# Minibinder variants against Peptidase E

The target was Peptidase E from Haemophilus influenzae. Its binding site consisted of a strand near the end of the chain shown, a nearby helix and the surrounding loops.

Target sequence: MKNMLLLSSSKYKNTGYLEHTIPWLQNFLADYRGKTIAFVPYAGVSRTFDEYEKTVQNALSDLGMNIVSVHRGKQHRDIIEQADVIAIGGGNTFCLLKQLYEHNLIDIIREKVNNGTPYFGWSAGANVAGSSIMTTNDMPITYPPSFQALQLFPHQINPHFISGKMQGHNGESREERLAEFLLVNPTALVYALPEGSALHIQNGMGNRIGRKSYFVLQ

Starting minibinder, 80 residues: HEEVVREALRFAESFLDEEDARFLIAIARLRGKAAAISEHRGRNYRVELRRRERDGLLVIAIRVRDEHGRVLRERIFRNA

The two are predicted to dock like this:
Amino acid sequence: MKNMLLLSSSKYKNTGYLEHTIPWLQNFLADYRGKTIAFVPYAGVSRTFDEYEKTVQNALSDLGMNIVSVHRGKQHRDIIEQADVIAIGGGNTFCLLKQLYEHNLIDIIREKVNNGTPYFGWSAGANVAGSSIMTTNDMPITYPPSFQALQLFPHQINPHFISGKMQGHNGESREERLAEFLLVNPTALVYALPEGSALHIQNGMGNRIGRKSYFVLQ
Amino acid sequence: HEEVVREALRFAESFLDEEDARFLIAIARLRGKAAAISEHRGRNYRVELRRRERDGLLVIAIRVRDEHGRVLRERIFRNA
Repeated sequence: MKNMLLLSSSKYKNTGYLEHTIPWLQNFLADYRGKTIAFVPYAGVSRTFDEYEKTVQNALSDLGMNIVSVHRGKQHRDIIEQADVIAIGGGNTFCLLKQLYEHNLIDIIREKVNNGTPYFGWSAGANVAGSSIMTTNDMPITYPPSFQALQLFPHQINPHFISGKMQGHNGESREERLAEFLLVNPTALVYALPEGSALHIQNGMGNRIGRKSYFVLQ
Repeated sequence: HEEVVREALRFAESFLDEEDARFLIAIARLRGKAAAISEHRGRNYRVELRRRERDGLLVIAIRVRDEHGRVLRERIFRNA
């Protein structure tokens, strides 16, 4: 029975890193105080995994949980196997997925989450929980062996959604780009999550968390 | 067409912030349908919008559901 919290962004307005998510994570993980979160840092590009782990530990210290990045394990999957909760951080989605494949984490994460291990992810970590990474906003600075993602949620996620065009910019709007995706993939559903929004998935049912709306495109 | 969109926007604002209502209408223009999942004035809604334009006729249908899937409101906006 799946229990997942997909967070659009690590920041919202003028709040600090992950600050806006803390009340939601406290509710989501209410029964897990003292338990261990396995953190997947692979989306991190411009900082080391040690630095990223420390940042997340500091940001989530109010949860009263132990946070250990998978890179600490002799094999990274050992950390996932022993975890009470799985967390996947933001950054570059292509780098994230590539390393999930390289370290053989796809199948074990699916197994754990399908058996009731809570999952949460922000930005790239929310996108990768869906069917594929094809609706990420990120530049494809590397390439994984497949665009197929964790498939914990059977639809597409677009994090950091913003509608409309910036004044003075001639590029396609986000909704125009997502419409192109849907023209090519007409049976897909895209969950567009503005910054500050979150999607709680429990027993196959999605619920909105916080005050920000999200949108379903089809 | 502007009048139909304006009327639809006014109705949707009972269930969405103005910005979200404009986003929903804009998204549906590209794909014919979209939904917004909102909390507005203490209540949760799923605001479903369908848009069809054919032979100069614009039809916008809005169906508002509660969190259990029950239809709360339904309106159709059309030019003559």

The binder's first strand paired with target Tyr214 and Val216 through backbone hydrogen bonds, while its second helix lay across target Phe161, Phe215 and Leu217. All structures were modeled, so every effect on binding is a prediction rather than a measurement.

Each design was made from, and compared with, the parent sequence, meaning the best one up to that point. Residues numbered up to 80 belong to the binder, and those numbered above 160 to the target.

## 1. Phe23→Met and Leu30→Val

In the binder's second helix, Phe23 rested against target Ser163 and Phe215, and Leu30 against Glu175, Glu176 and Ala179. Changing both gave a better predicted binder, which became the parent sequence.

Met23 additionally reached Phe161 and Pro194, Val30 gave up Ala179, and binder Asp17, Glu19 and Asp20 formed salt bridges with target Lys212. Flexible methionine may have fitted this nonpolar patch better than a rigid ring, though neither change was tested alone.

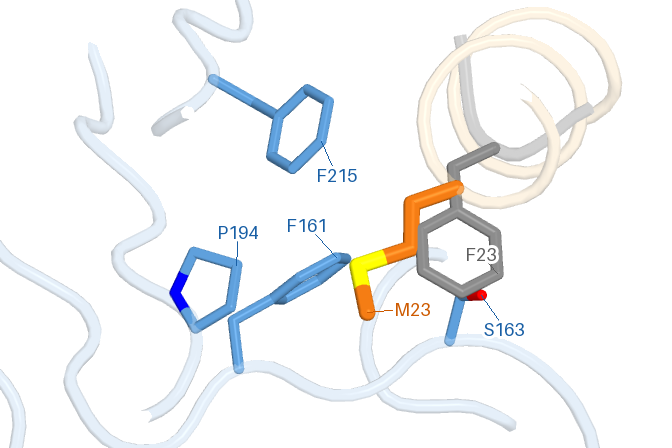
Phe23→Met, with the old side chain gray, the new one orange, and target Phe161, Ser163, Pro194 and Phe215 blue. The close-ups each come from a single predicted structure, whose polar contacts are dashed; some don't hold up in repeat predictions, and the text doesn't count them.

## 2. Asp20→Tyr and Asn44→Ser

Asp20, in the second helix, formed a salt bridge with Lys212, hydrogen-bonded to Ser213 and touched Phe215. Asn44, in the second strand, only grazed Asn207 and Arg208. By the model, this design was far less likely to bind, and it was dropped.

Tyr20 lay against Pro194, Ser213 and Phe215 without aspartate's polar bonds, and Ser44 made no lasting contact. The bridges from Asp17 and Glu19 to Lys212 also disappeared. Losing this polar network plausibly contributed, although the changes were not separated.

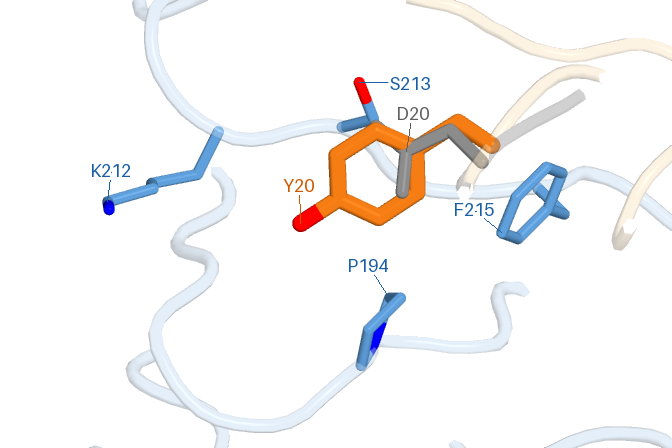
Asp20→Tyr beside target Pro194, Lys212, Ser213 and Phe215.

## 3. Lys33→Tyr and Ile37→Glu

On the first strand, Lys33 touched Gln218, while Ile37 leaned on Tyr214 and paired with its backbone. The result was a poorer predicted binder, and neither change was kept.

Both new residues preserved those contacts, and binder Ser38 gained a hydrogen bond to Ser213, so the contacts did not explain the decline.

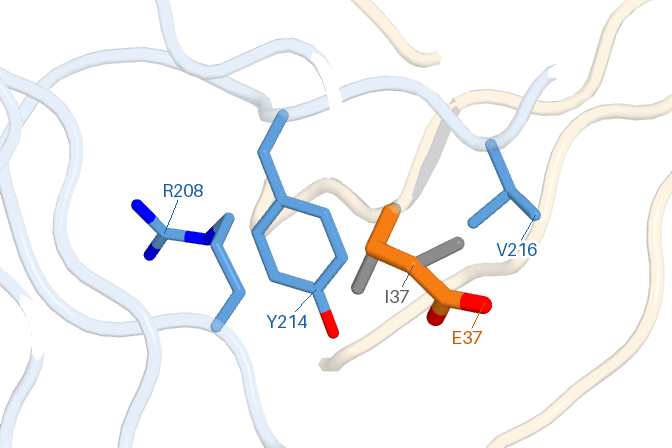
Ile37→Glu with target Arg208, Tyr214 and Val216.

## 4. Ala34→Val

Ala34, in the first strand, only brushed Val216. With valine, the design was slightly more likely to bind, by the model, and the change was carried forward.

Val34 met Leu217, and Gln218 gained contact with binder Arg31 and a backbone hydrogen bond with Lys33, although Asp20 left Phe215. Valine suits strands and probably filled a little spare room beside the target's leucine.

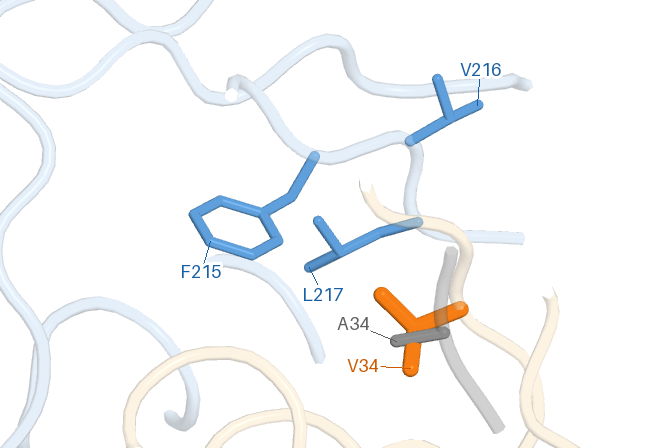
Ala34→Val next to target Phe215, Val216 and Leu217.

## 5. Glu13→Leu and Ala26→Asn

Glu13, in the first helix, had no stable target contact, and Ala26, in the second, scarcely reached Ser163 and Glu175. This was a comparable predicted binder, so the parent sequence stayed.

Leu13 remained off the interface, while Asn26 hydrogen-bonded to Ser163. Losses elsewhere may have offset that bond: Asp17's bridge to Lys212, Asp20's bond to the Ser213 backbone and Met23's contact with Pro194.

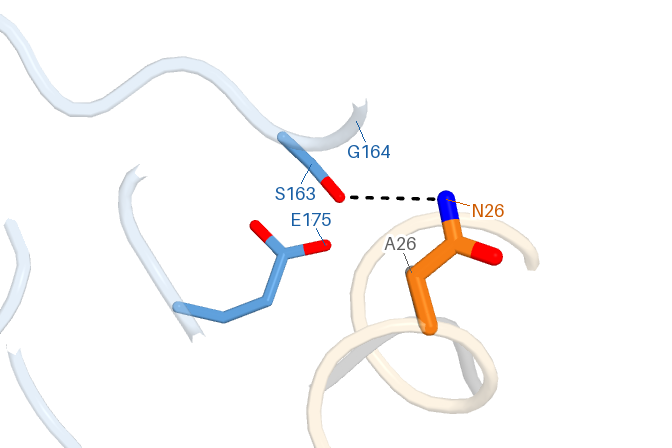
Ala26→Asn near target Ser163, Gly164 and Glu175.

## 6. Ile37→Trp

In this parent sequence, Ile37 contacted Arg208 as well as its strand partner, Tyr214. Tryptophan made the design less likely to bind, by the model, and was not kept.

Trp37 held on to Tyr214 but lost Arg208. Farther away, Val30 lost Glu176, and Gln218 lost its packing with Arg31 and its backbone bond with Lys33. The bulky ring may have shifted the binder enough to loosen the strand's other end.

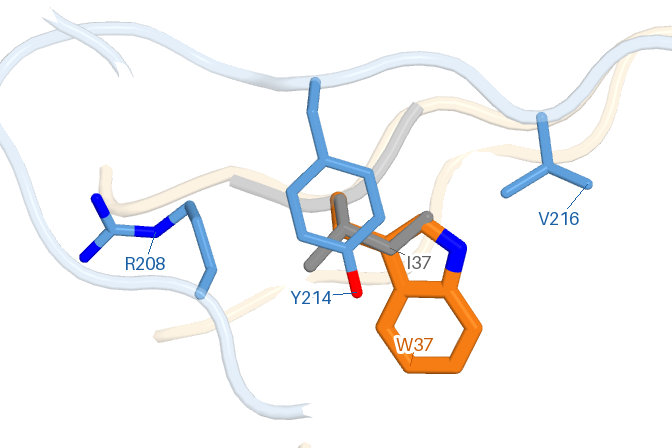
Ile37→Trp alongside target Arg208, Tyr214 and Val216.

## 7. Lys33→Leu

Lys33 lay against Gln218, with both backbone pairing and a further hydrogen bond. The leucine design was about as likely to bind, by the model, and was not adopted.

Leu33 lost only the further hydrogen bond, which suggested that this bond contributed little.

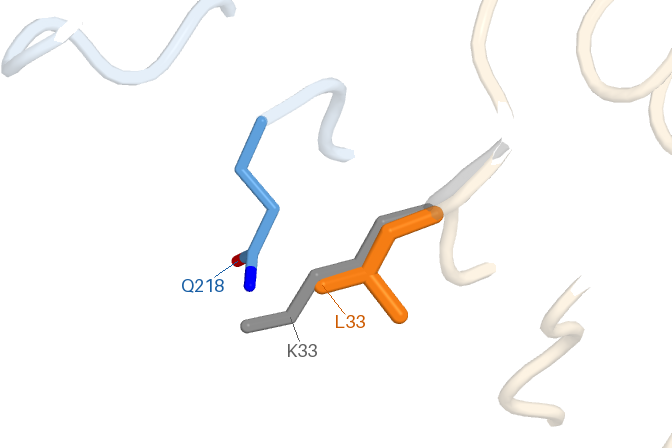
Lys33→Leu beside target Gln218.

## 8. Arg46→Thr

Arg46 sat in the second strand without a persistent target partner. Replacing it gave neither a better nor a poorer predicted binder, and arginine stayed.

Thr46 also made no lasting contact, the likely reason the change mattered so little.

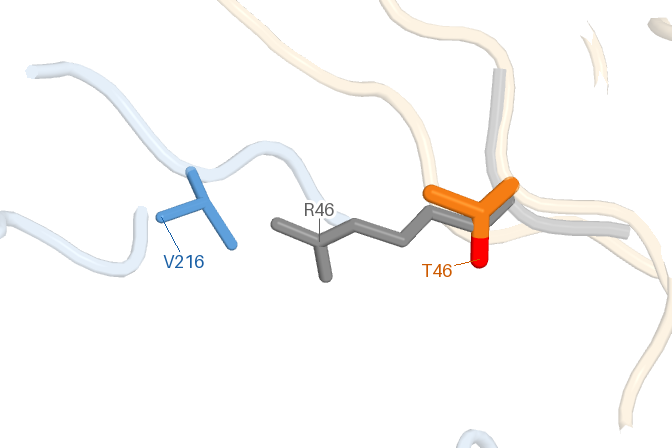
Arg46→Thr, shown with target Val216.

## 9. Lys33→His

Lys33 again started out touching and hydrogen-bonded to Gln218. By the model, histidine left the design similarly likely to bind, and it was not carried forward.

His33 reproduced lysine's interactions, consistent with a position that relied mainly on its backbone. Met23 lost Pro194, and Glu39's salt bridge with Arg208 became a simple contact, at no evident cost.

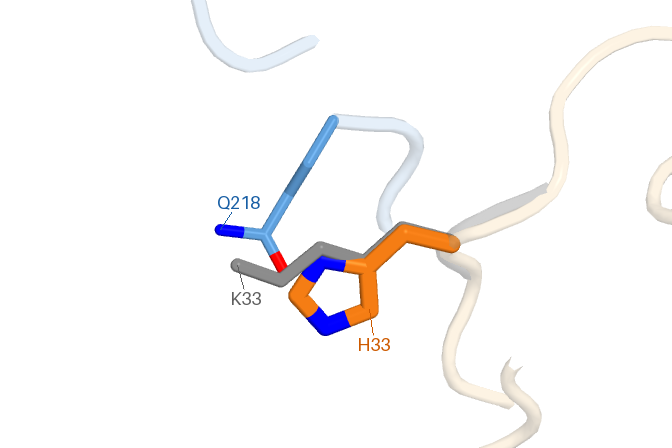
Lys33→His next to target Gln218.

## 10. Ala36→Leu

Ala36, in the first strand, sat against Phe215. Leucine produced a far poorer predicted binder and was discarded.

Leu36 touched Ser213 as well as Phe215, and Ser38 hydrogen-bonded to Ser213, but Asp17, Glu19 and Asp20 all lost their bridges to Lys212. There was probably room for only a small side chain, so that leucine pushed the acidic cluster out of position.

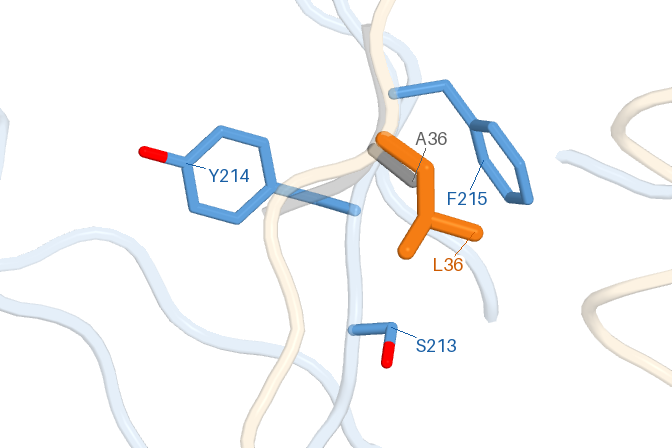
Ala36→Leu with target Ser213, Tyr214 and Phe215.

## 11. Ala26→Asn and Arg31→Val

Ala26 lightly touched Ser163 and Glu175. Arg31, in the loop after the second helix, contacted Leu182 and Gln218 and hydrogen-bonded to the latter's backbone. The pair of changes made a slightly better predicted binder, and both entered the parent sequence.

Asn26 hydrogen-bonded to Ser163, and Val31 settled against Ala179 on the target helix. Since Asn26 brought no net gain in design 5, valine's compact nonpolar contact may have helped, but no design isolated it.

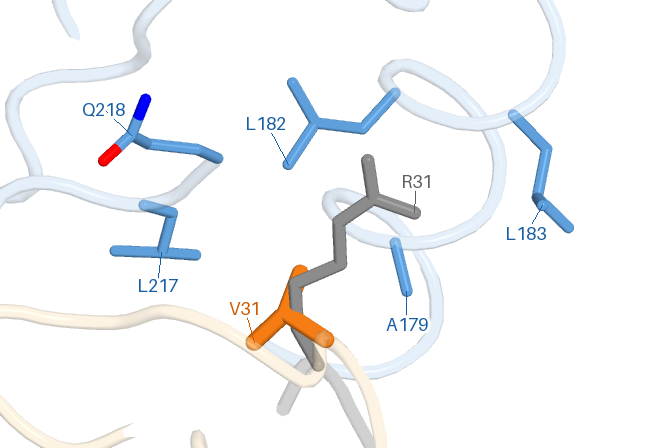
Arg31→Val among target Ala179, Leu182, Leu183, Leu217 and Gln218.

## 12. Ser14→Gly

Ser14, in the first helix, did not engage the target consistently. The glycine design was an essentially equivalent predicted binder, and serine was retained.

Gly14 likewise stayed off the interface, and Ile37 lost contact with Arg208. Glycine can destabilize helices, but no penalty was apparent here.

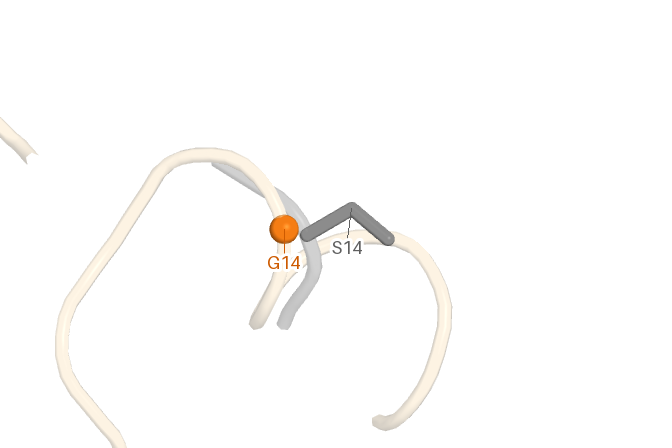
Ser14→Gly, with no target residue near enough to be drawn.

## 13. Ile37→Gln

Ile37 rested on Arg208 and Tyr214 and paired with the Tyr214 backbone. Glutamine left the design about as likely to bind, by the model, and the parent sequence stood.

Gln37 kept the Tyr214 interactions, lost Arg208 and added a hydrogen bond from its backbone to Ser213. Asn44 bonded to Arg208, while Met23 lost Pro194 and Val34 lost Leu217. The new polar bonds may have balanced the lost packing, with glutamine avoiding both tryptophan's bulk and glutamate's charge.

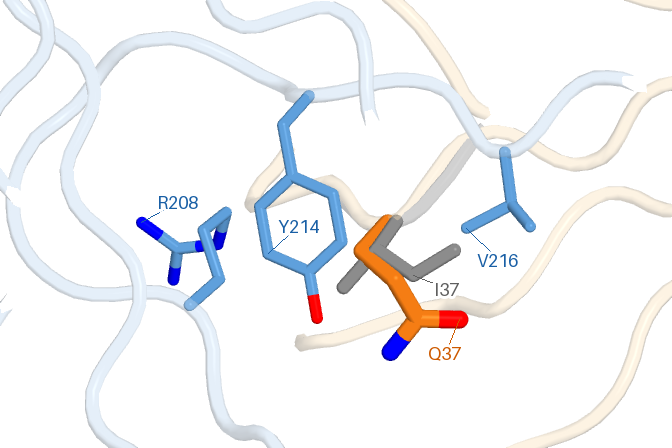
Ile37→Gln near target Arg208, Tyr214 and Val216.

## 14. Met23→Leu and Val34→Trp

Met23 contacted Phe161, Ser163, Pro194 and Phe215, and Val34 touched Leu217. Together, the changes made the design far less likely to bind, by the model, and both were dropped.

Leu23 reached only Ser163 and Phe215, while Trp34 touched Glu175 and Leu217. Asp20 lost its bonds to Lys212 and the Ser213 backbone, and Asn26 its bond to Ser163. Leucine's shorter reach, crowding by tryptophan, or both could have been responsible.

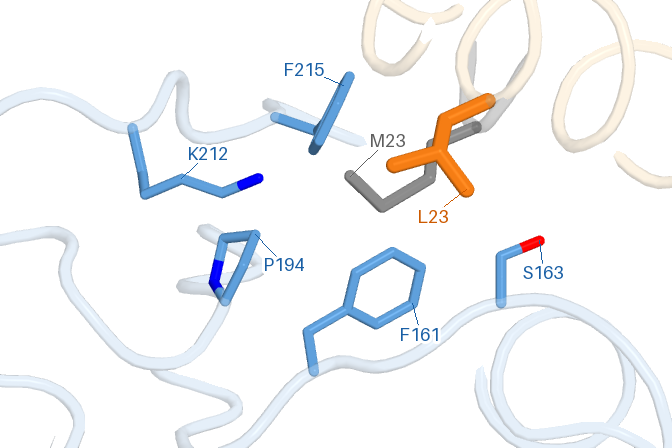
Met23→Leu among target Phe161, Ser163, Pro194, Lys212 and Phe215.

## 15. Glu39→Gln

Glu39, in the first strand, formed a salt bridge with Arg208. Removing its charge gave a similar predicted binder, and glutamate remained.

Gln39 only skimmed Arg208, and Ile37 lost that residue, while Val31 gained Leu182 and Gln218. Either the bridge was worth little or the loop contacts compensated.

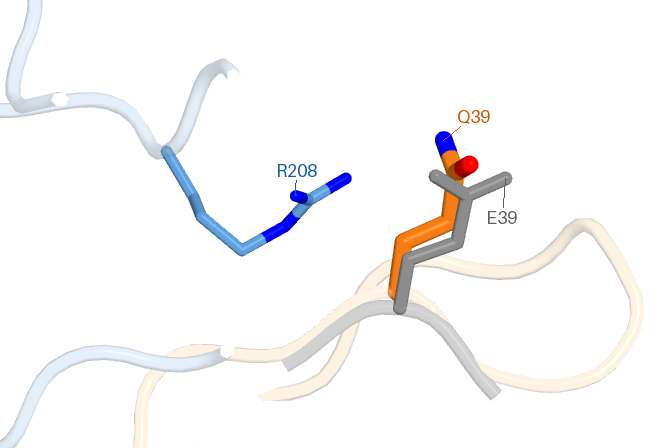
Glu39→Gln beside target Arg208.

## 16. Glu19→Asp

Glu19, in the second helix, made a salt bridge with Lys212. By the model, the design was about equally likely to bind with aspartate, which was not adopted.

The shorter Asp19 hardly reached Lys212. Neighboring Asp20 kept its own bridge, which may have been sufficient.

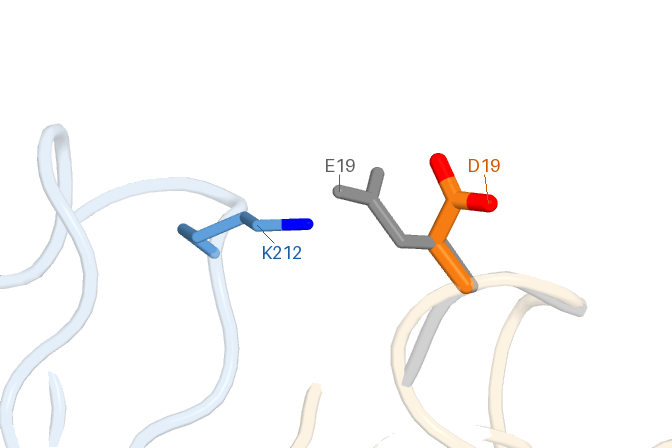
Glu19→Asp near target Lys212.

## 17. Ser38→Asn

Ser38, in the first strand, made only glancing contact with Arg208 and Ser213. The asparagine design was a poorer predicted binder and was set aside.

Asn38 lay against Ser213 without a hydrogen bond, while Asp20 gained Phe215 and Val31 gained Leu182 and Gln218. These added contacts did not explain the result, though partly burying an unpaired amide might have carried a cost.

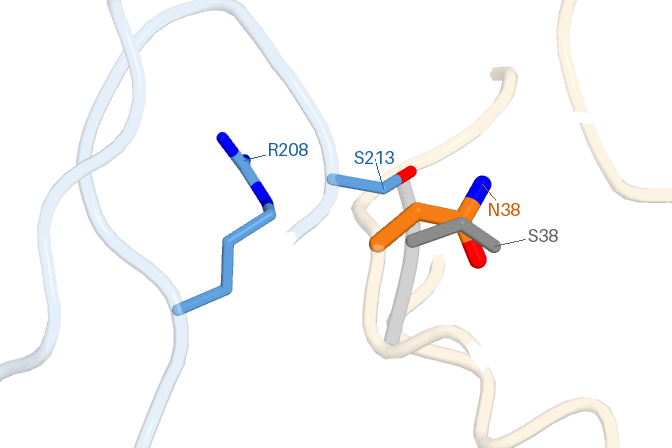
Ser38→Asn with target Arg208 and Ser213.

## 18. Ser38→Thr

The same Ser38, at the fringe of Arg208 and Ser213, was changed to threonine. This gave a predicted binder on a par with the parent sequence, which stayed in place.

Thr38 hydrogen-bonded to Ser213. Val31 gained Gln218, Glu39 met Ile209 and Asn44 bonded to the Asn207 backbone, while Ile37 lost Arg208. Threonine was probably tolerated because, like serine, it is small and carries a hydroxyl.

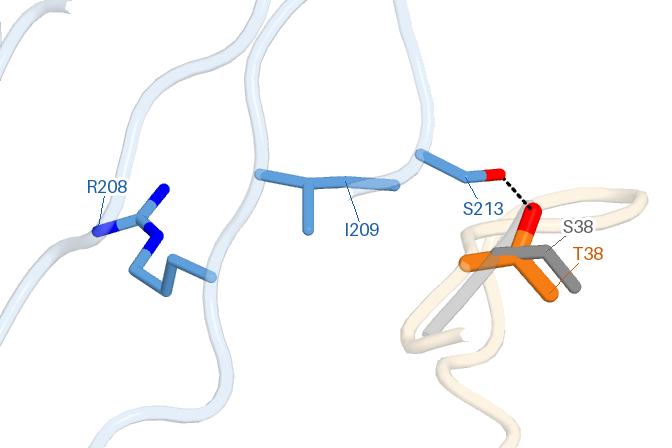
Ser38→Thr alongside target Arg208, Ile209 and Ser213.

## 19. Arg43→Val

Arg43, in the second strand, had no regular contact with the target. By the model, valine made the design slightly more likely to bind, and it was kept.

Val43 had no target partner either. Asn44 hydrogen-bonded to Arg208 and Val31 gained Gln218, whereas Asp20 lost its Lys212 bridge and part of its hold on Ser213. The benefit was presumably indirect, perhaps from a steadier strand or less positive charge in the vicinity of Arg208.

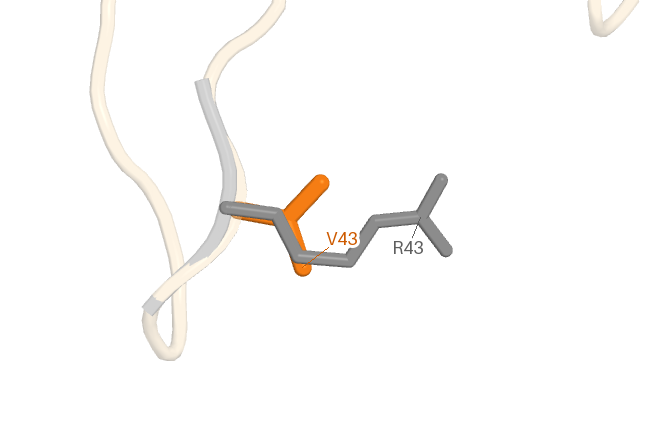
Arg43→Val, with no target residue close enough to appear.

## The final design

Design 19 was the best overall and a far better predicted binder than the start. It carried Phe23→Met, Ala26→Asn, Leu30→Val, Arg31→Val, Ala34→Val and Arg43→Val, and its interface was modeled with confidence.

Final sequence: HEEVVREALRFAESFLDEEDARMLINIARVVGKVAAISEHRGVNYRVELRRRERDGLLVIAIRVRDEHGRVLRERIFRNA

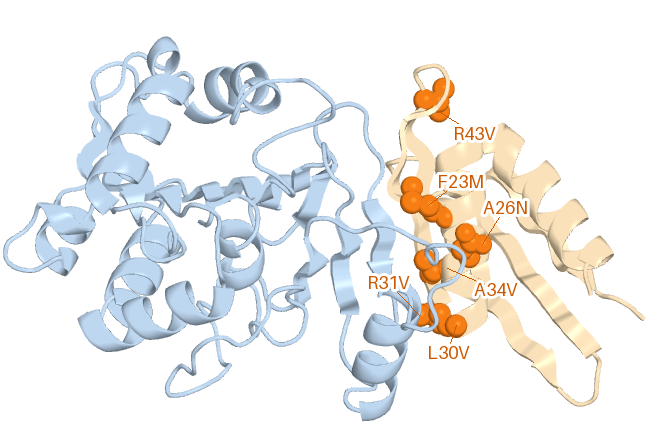
The whole final complex, with the target pale blue, the binder pale orange and the side chains that differ from the start as orange spheres.

## What this target wants from a binder

The predictions favored a strand whose backbone paired with target Gln218, Val216 and Tyr214 through binder positions 33, 35 and 37. Beside it, modestly sized nonpolar side chains (Met23, Leu24, Ile27, Val34 and Ala36) covered the patch formed by target Phe161, Phe215 and Leu217, while Val30 and Val31 met the target helix.

At the rim, the favored designs placed acidic residues at 19 and 20 near target Lys212 and Ser213, with Asn26 bonding to Ser163 and Asn44 to Arg208. Individual salt bridges appeared dispensable, but both designs that lost the whole Lys212 cluster at once were far poorer predicted binders. Serine or threonine suited position 38, position 37 accepted isoleucine or glutamine, and position 33 tolerated lysine, leucine or histidine.

The predictions argued against added bulk along the pairing strand, most clearly leucine at 36, but also tryptophan at 37 and asparagine at 38. Tyr20, Glu37, Leu23 and Trp34 were suspect too, though each appeared only alongside another change.